Interviewer: What surface does the binder cover?

Designer: A mostly helical, alanine-rich patch and an adjoining loop on the DUF3253 domain-containing protein from Chelatococcus reniformis. The structures and binding effects are all computed, with nothing measured.

Interviewer: The target sequence is: MTRLTGSAHHPCMARDETTSGQASAPDGARSGPPRPATAVAAQLEAAVFALIDRRGPGKTLDPTEVARAVGGMHPEGWGPLMQPLRRILAALAKDGRIVIYRKGKPIDPGDIRGIYRIGRAPPP

The starting nanobody is: QVQLVESGGGLVQAGGSLRLSCAASRRAETLVILAWFRQAPGKEREFVAKIAWNTGDTTYGDSVKGRFTISRDNAEYLVYLQMDSLKPEDTAVYYCAASRLYSEGDDESGFSYWGQGTQVTVSS

Structure prediction before any mutation:
Amino acid sequence: MTRLTGSAHHPCMARDETTSGQASAPDGARSGPPRPATAVAAQLEAAVFALIDRRGPGKTLDPTEVARAVGGMHPEGWGPLMQPLRRILAALAKDGRIVIYRKGKPIDPGDIRGIYRIGRAPPP
Amino acid sequence: QVQLVESGGGLVQAGGSLRLSCAASRRAETLVILAWFRQAPGKEREFVAKIAWNTGDTTYGDSVKGRFTISRDNAEYLVYLQMDSLKPEDTAVYYCAASRLYSEGDDESGFSYWGQGTQVTVSS
């Protein structure tokens, strides 16, 4: 249903209707349908803030930590979440709710590229 | 602010069956994993089963594998524990637990939200 891509347009895609989390080919039974795209977005946003709260003041997160917290430790589960996460992070940073860092410095949310980290928004 | 409410506990004869339910509400769409734990009198809380919300993947404690089944209803944010072939040693308070953060572990420290518990008593 939801699209996940890593292209310059930052579109979001979930794995379509297939049996998520099945590494081996099951003989006939499939998992239920994939969760809707809005639920994945809500899970990713909630995970960002839960991890920021756990990490504590002055600390930052690797975006893969957030993706793994929602999609599990297997790369087939968390890898596809990286692009929708990037979009969510850009929106959160644009709203001043988080800060995105590259090389230890805050960056413009419209300029997320390369290796970056996620941090708590400063107090108002 | 997530709320979890267990139901379905009671008294049952050894060899019988019982189904527990856990209703999740108040931002339940943010949850990524739900679990059942139990605590018998004088014992530490024990992991029973967990389910990854997005994939439906399940994990069971050794003492219940083959007898208990965890399942979910995506639309209603319900989690079930079907308990078959019950034994007196299954007597415990059963707790529903949940997290917004996926964890590989099966200990209680990985879960932030807990229900109040429902008593299951298995008579010989």
């Amino acid at each position: 249903m939801t699209r996940l891509t890593g292209s310059a347009h930052h579109p979001c895609m979930a794995r379509d209707e297939t049996t998520s989390g099945q590494a081996s080919a099951p003989d006939g039974a499939r998992s239920g349908p994939p969760r809707p795209a809005t639920a994945v977005a809500a899970q990713l946003e909630a995970a960002v803030f839960a991890l920021i709260d756990r990490r504590g003041p002055g600390k930052t997160l690797d975006p893969t930590e957030v993706a793994r917290a929602v999609g599990g430790m297997h790369p087939e589960g968390w890898g596809p979440l990286m692009q929708p996460l990037r979009r969510i992070l850009a929106a959160l940073a644009k709203d001043g709710r988080i800060v995105i860092y590259r090389k230890g410095k805050p960056i413009d949310p419209g300029d997320i590229r390369g290796i970056y980290r996620i941090g708590r928004a400063p107090p108002p | 602010q997530v709320q979890l409410v267990e139901s379905g506990g009671g008294l049952v004869q050894a060899g019988g069956s019982l189904r527990l339910s856990c209703a999740a509400s108040r931002r339940a769409e943010t949850l990524v994993i739900l679990a059942w734990f139990r605590q018998a009198p004088g014992k530490e809380r024990e992991f029973v089963a967990k389910i990854a919300w997005n994939t439906g993947d399940t994990t069971y404690g050794d003492s219940v594998k083959g007898r208990f089944t965890i399942s979910r209803d995506n639309a209603e944010y319900l989690v079930y524990l079907q308990m078959d072939s019950l034994k007196p040693e299954d007597t415990a308070v059963y707790y529903c637990a949940a997290s917004r953060l996926y964890s590989e572990g099966d200990d209680e420290s990985g879960f932030s939200y807990w229900g109040q518990g429902t008593q299951v008593t298995v008579s010989s």

Numbering runs sequentially along each chain, and all edits are to the binder. What does R100L do?

Designer: R100, in CDR3, grazes target A46, A47 and A69. The predicted effect is positive, so this mutant becomes the working design. The pose shifts, and leucine also brushes target A50. A hydrophobic side chain probably suits these alanines better than a charged one.

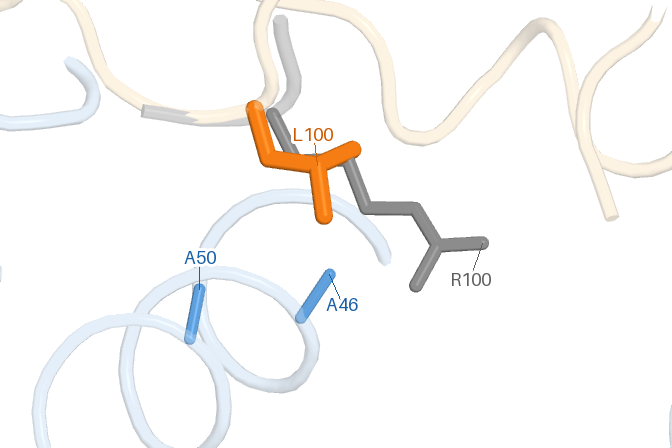
R100L beside target A46 and A50, with the old side chain gray, the new one orange and target residues blue. The close-ups each come from a single predicted structure, whose polar contacts are dashed; the text goes by what most predictions agree on, which may be fewer bonds.

Interviewer: What about E29S, Y102R and E104W?

Designer: E29 skims target A39, A42 and Q43, while E104 has no stable partner. Y102 rests against target A69 and G72, with a backbone hydrogen bond to A69. Predicted binding is far weaker. No reliable pose emerges to show which edit is responsible.

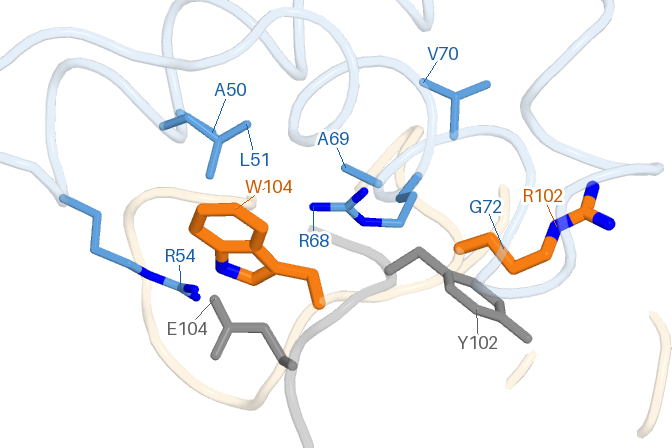
Y102R and E104W, with target residues including R54, A69 and G72.

Interviewer: And R26D, N54L and Y102N?

Designer: R26 has no lasting contact, N54 hydrogen-bonds to target Q43, and Y102 lies on target A69 and G72. The modelled interaction gets weaker. In a shifted pose, L54 meets target L81, while N102 keeps the backbone bond but loses target G72. Losing the ring or N54's hydrogen bond could matter.

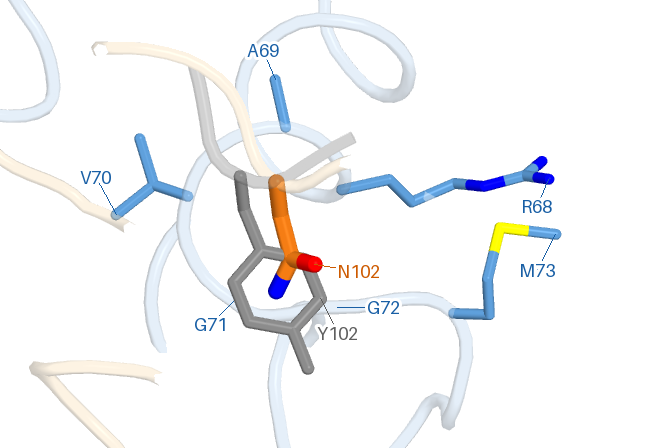
Y102N beside target R68 through M73.

Interviewer: How do T30Y, L31V and Y102W fare?

Designer: In CDR1, T30 sits against target A42 and A46, and L31's backbone bonds to target Q43. Y102 covers target A69 and G72. The predicted effect is strongly negative. The pose shifts, yet those contacts survive and tryptophan adds target G71, so the contacts don't explain the loss.

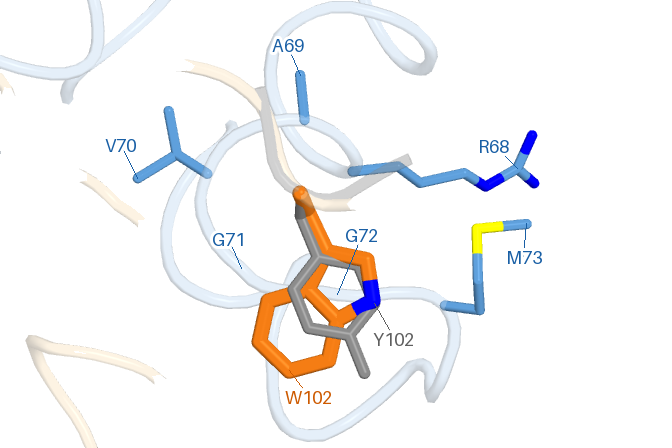
Y102W with target A69, G71, G72 and their neighbors.

Interviewer: What happens with E29D, T30I, N54L and D107S?

Designer: E29 and T30 lie by the target helix around A42, N54 bonds to target Q43, and D107 has no regular partner. Predicted binding is weaker. D29 and I30 keep the old contacts, while L54, in a shifted pose, meets target R35 and V70. The missing hydrogen bond may contribute.

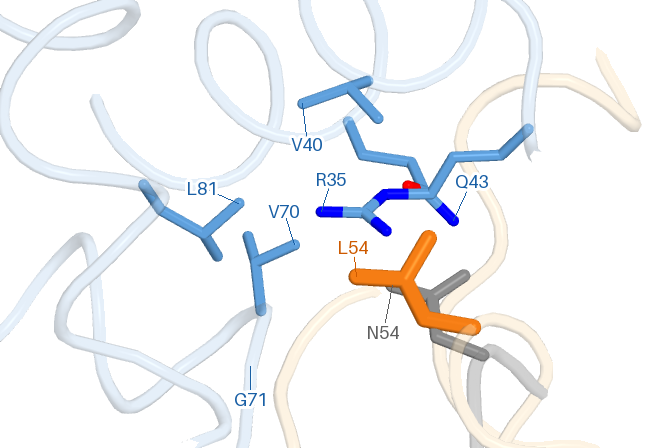
N54L among target residues including R35, Q43 and V70.

Interviewer: And N54L alone?

Designer: This replaces only the CDR2 amide that bonds to target Q43. The modelled interaction gets much weaker. The binder shifts and leucine settles against target L81, which apparently cannot make up for the hydrogen bond in this setting.

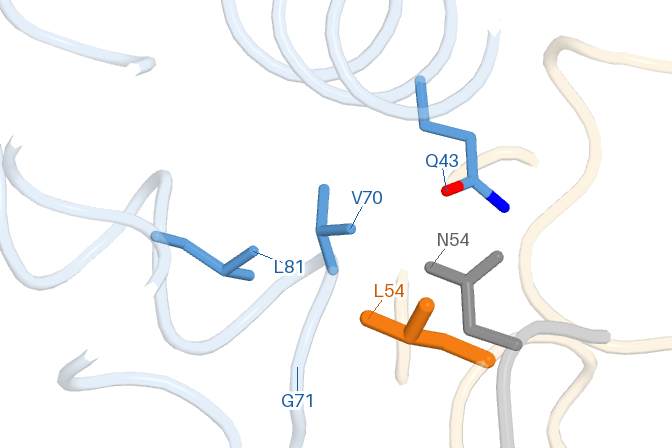
N54L with target Q43, V70, G71 and L81.

Interviewer: What of L31M, L101Q and Y102F?

Designer: L31 and Y102 make backbone bonds to target Q43 and A69, respectively, and L101 nestles among target A47, A50, L51 and A69. Predicted binding is much weaker, and the mutant cannot be placed with confidence. A polar glutamine in that hydrophobic patch is a plausible cause, though not isolated.

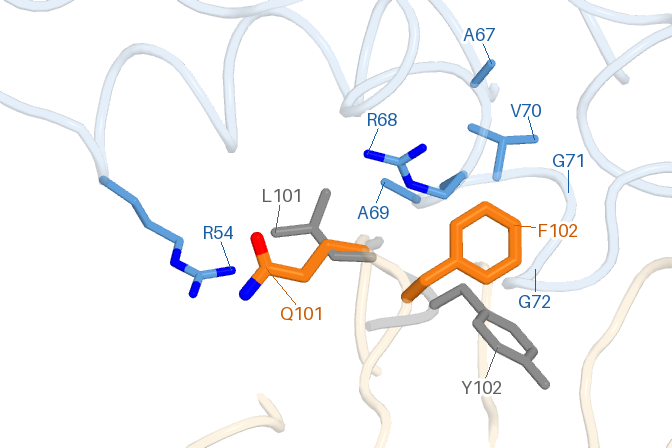
L101Q and Y102F overlaid on the earlier pose, near target R54 and A67 through G72.

Interviewer: How about A52L, W53R, N54L and S112D?

Designer: A52 and S112 lack steady contacts, while W53 grazes target Q43 and N54 bonds to it. The modelled interaction gets stronger, and all four edits join the working design. The binder takes a different pose: L52 brushes target V70 through G72, R53 skims target Q43, L54 leans on target L81, and D112 just reaches target R54. Leucine's value at binder position 54 seems to depend on the accompanying edits.

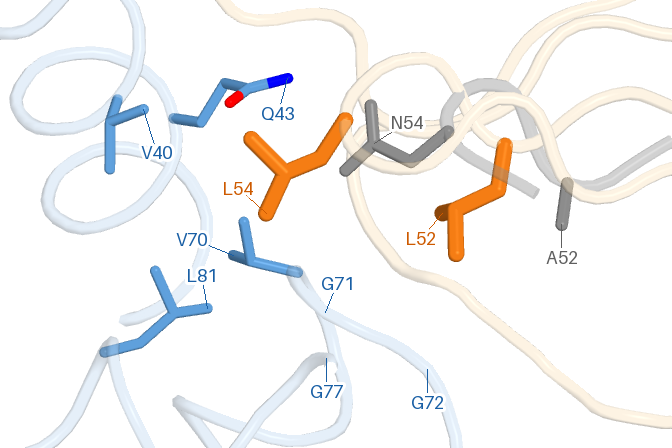
N54L and A52L with target residues including Q43, V70, G71 and L81.

Interviewer: What do R27Y, E29Q, L54I and D112W do?

Designer: R27 has no stable contact, E29 skims the target around A42, L54 meets target L81, and D112 grazes target R54. The predicted effect is negative. With the pose shifted, Q29 presses on target A42, I54 on target V40, V70 and L81, and W112 on target A50. That added packing may not repay the loss of an acid near the target's arginine.

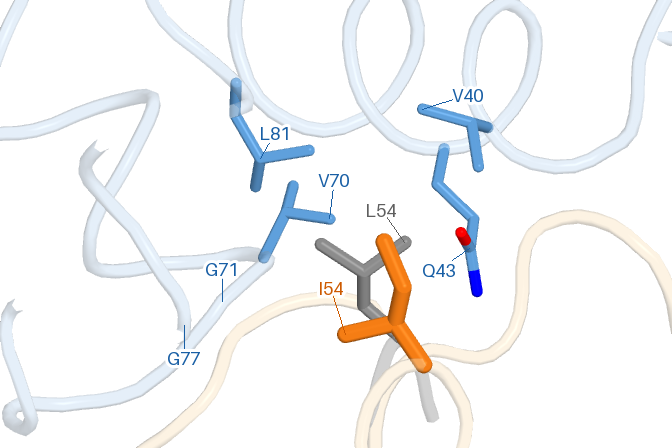
L54I with target residues including V40, V70 and L81.

Interviewer: And L52I, L54F, Y102H and D112H?

Designer: L52 brushes target V70 through G72, L54 meets target L81, Y102 covers target A69, G72 and M73, and D112 grazes target R54. Predicted binding is far weaker. No dependable pose results, perhaps because several interface positions change shape at once.

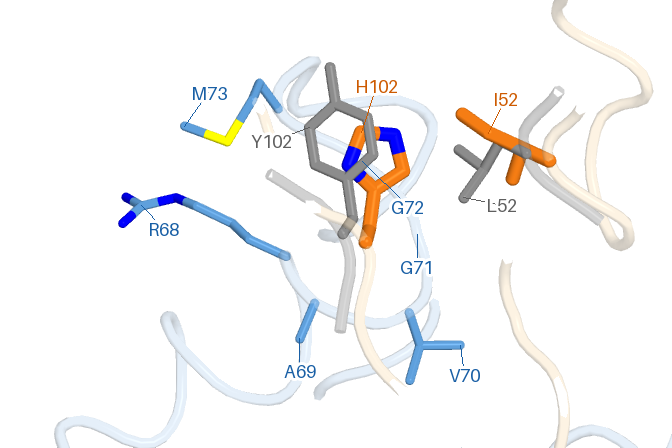
Y102H and L52I beside target R68 through M73.

Interviewer: What comes of A28Y, E108I, D112A and Y113D?

Designer: Of these, only D112 touches the target, lightly, at R54. The modelled interaction gets much weaker. The pose shifts and that contact disappears, although binder L100 now sits against target A46. Lost charge attraction may contribute, as may altered loop shape.

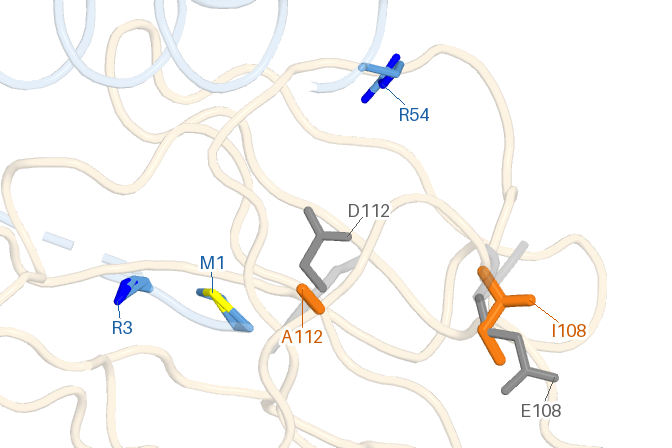
D112A and E108I with target M1, R3 and R54.

Interviewer: And R26E, T55N and E108D?

Designer: T55 lightly touches target G71 and G77, and the others have no consistent partner. Here the predicted effect is negative. The contacts at these positions stay the same and offer no explanation.

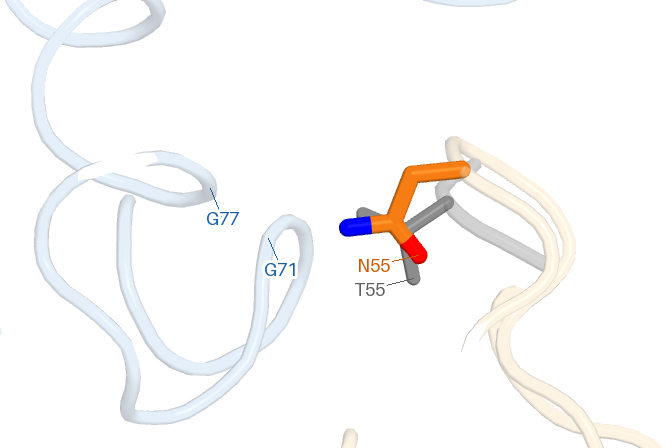
T55N beside target G71 and G77.

Interviewer: How do L54S, S99R, L100E and E108D turn out?

Designer: L54 rests on target L81, and L100 skims target A46, A47, A50 and A69. Neither S99 nor E108 engages steadily. Predicted binding is much weaker. In a different pose, S54 hydrogen-bonds to the backbone of target V70, and E100 brushes only target A50. As with the original arginine, a charge probably suits the alanine patch poorly, though the other edits may share the blame.

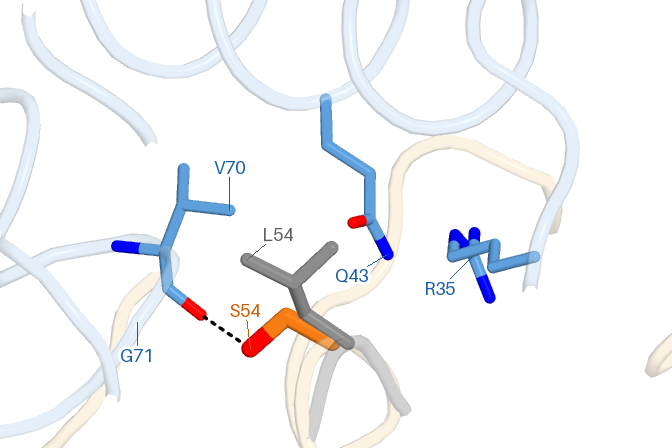
L54S, with the old binder overlaid on the new pose, near target R35, Q43, V70 and G71.

Interviewer: What about I33E, L34V and G110V?

Designer: None of the old residues holds a target contact. Predicted binding is stronger, and this becomes the working design. The pose shifts and V110 grazes target R54, while E33 and V34 find no steady partner. The benefit may be indirect, through loop positioning.

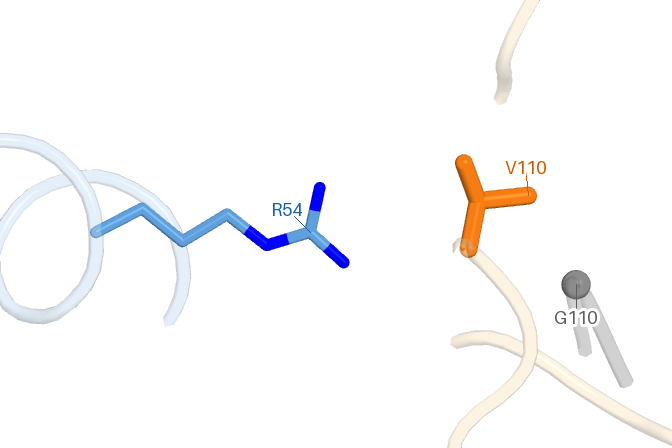
G110V beside target R54.

Interviewer: And T30Y, V32L and Y102W?

Designer: T30 lies on target A42 and A46, V32 on target Q43 and V70, and Y102 on target A69, G72 and M73. The predicted effect is strongly negative, with no trustworthy pose. All three side chains grow, so crowding is a reasonable guess.

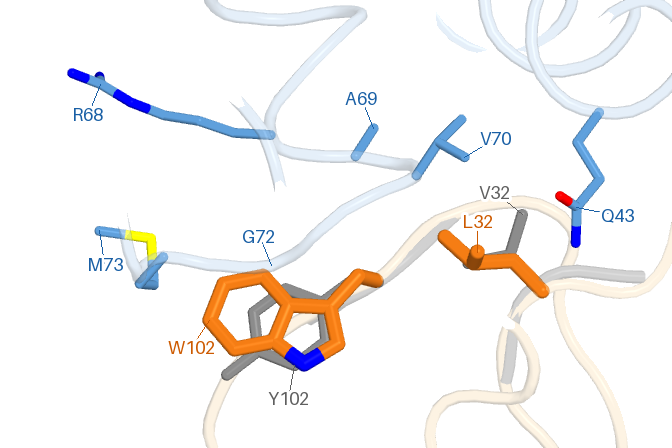
Y102W and V32L overlaid on the earlier pose, near target Q43, A69, V70 and M73.

Interviewer: Which design is best overall?

Designer: The one carrying I33E, L34V, A52L, W53R, N54L, R100L, G110V and S112D. Its predicted binding is far stronger than the starting nanobody's, and its interface is modelled with confidence.

Its sequence is: QVQLVESGGGLVQAGGSLRLSCAASRRAETLVEVAWFRQAPGKEREFVAKILRLTGDTTYGDSVKGRFTISRDNAEYLVYLQMDSLKPEDTAVYYCAASLLYSEGDDESVFDYWGQGTQVTVSS

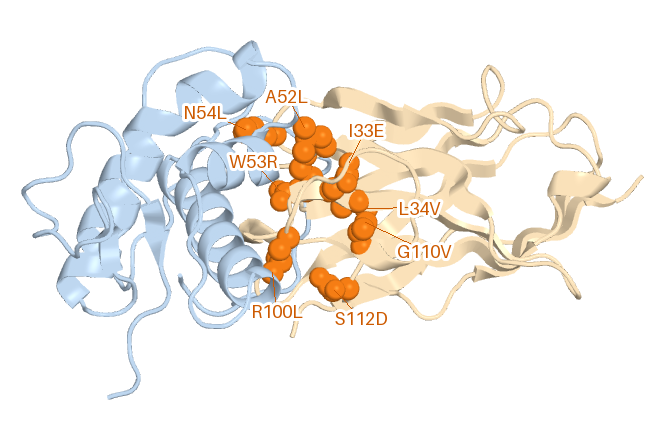
The final complex, with the target pale blue, the binder pale orange and side chains that differ from the start as orange spheres.

Interviewer: What does this target want from a binder?

Designer: In CDR3, the predictions favor leucines at 100 and 101 against the target's alanine-rich surface. They also favor tyrosine at 102, backbone-bonded to target A69 and covering G72 and M73, and aspartate at 112, which ends up in a salt bridge with target R54. Binder E104 also rests on target M73.

In CDR1, they favor compact T30 and V32, flanking L31's backbone bond to target Q43. In CDR2, leucines at 52 and 54 meet target G71 and L81, but are favored only as part of a group of edits.

The predictions argue against N54L alone and, more tentatively, against charge at binder position 100, polarity at 101, bulk at 30 and 32, or removing the acid at 112. Every mutant replacing Y102 has weaker predicted binding, though each also carries other edits.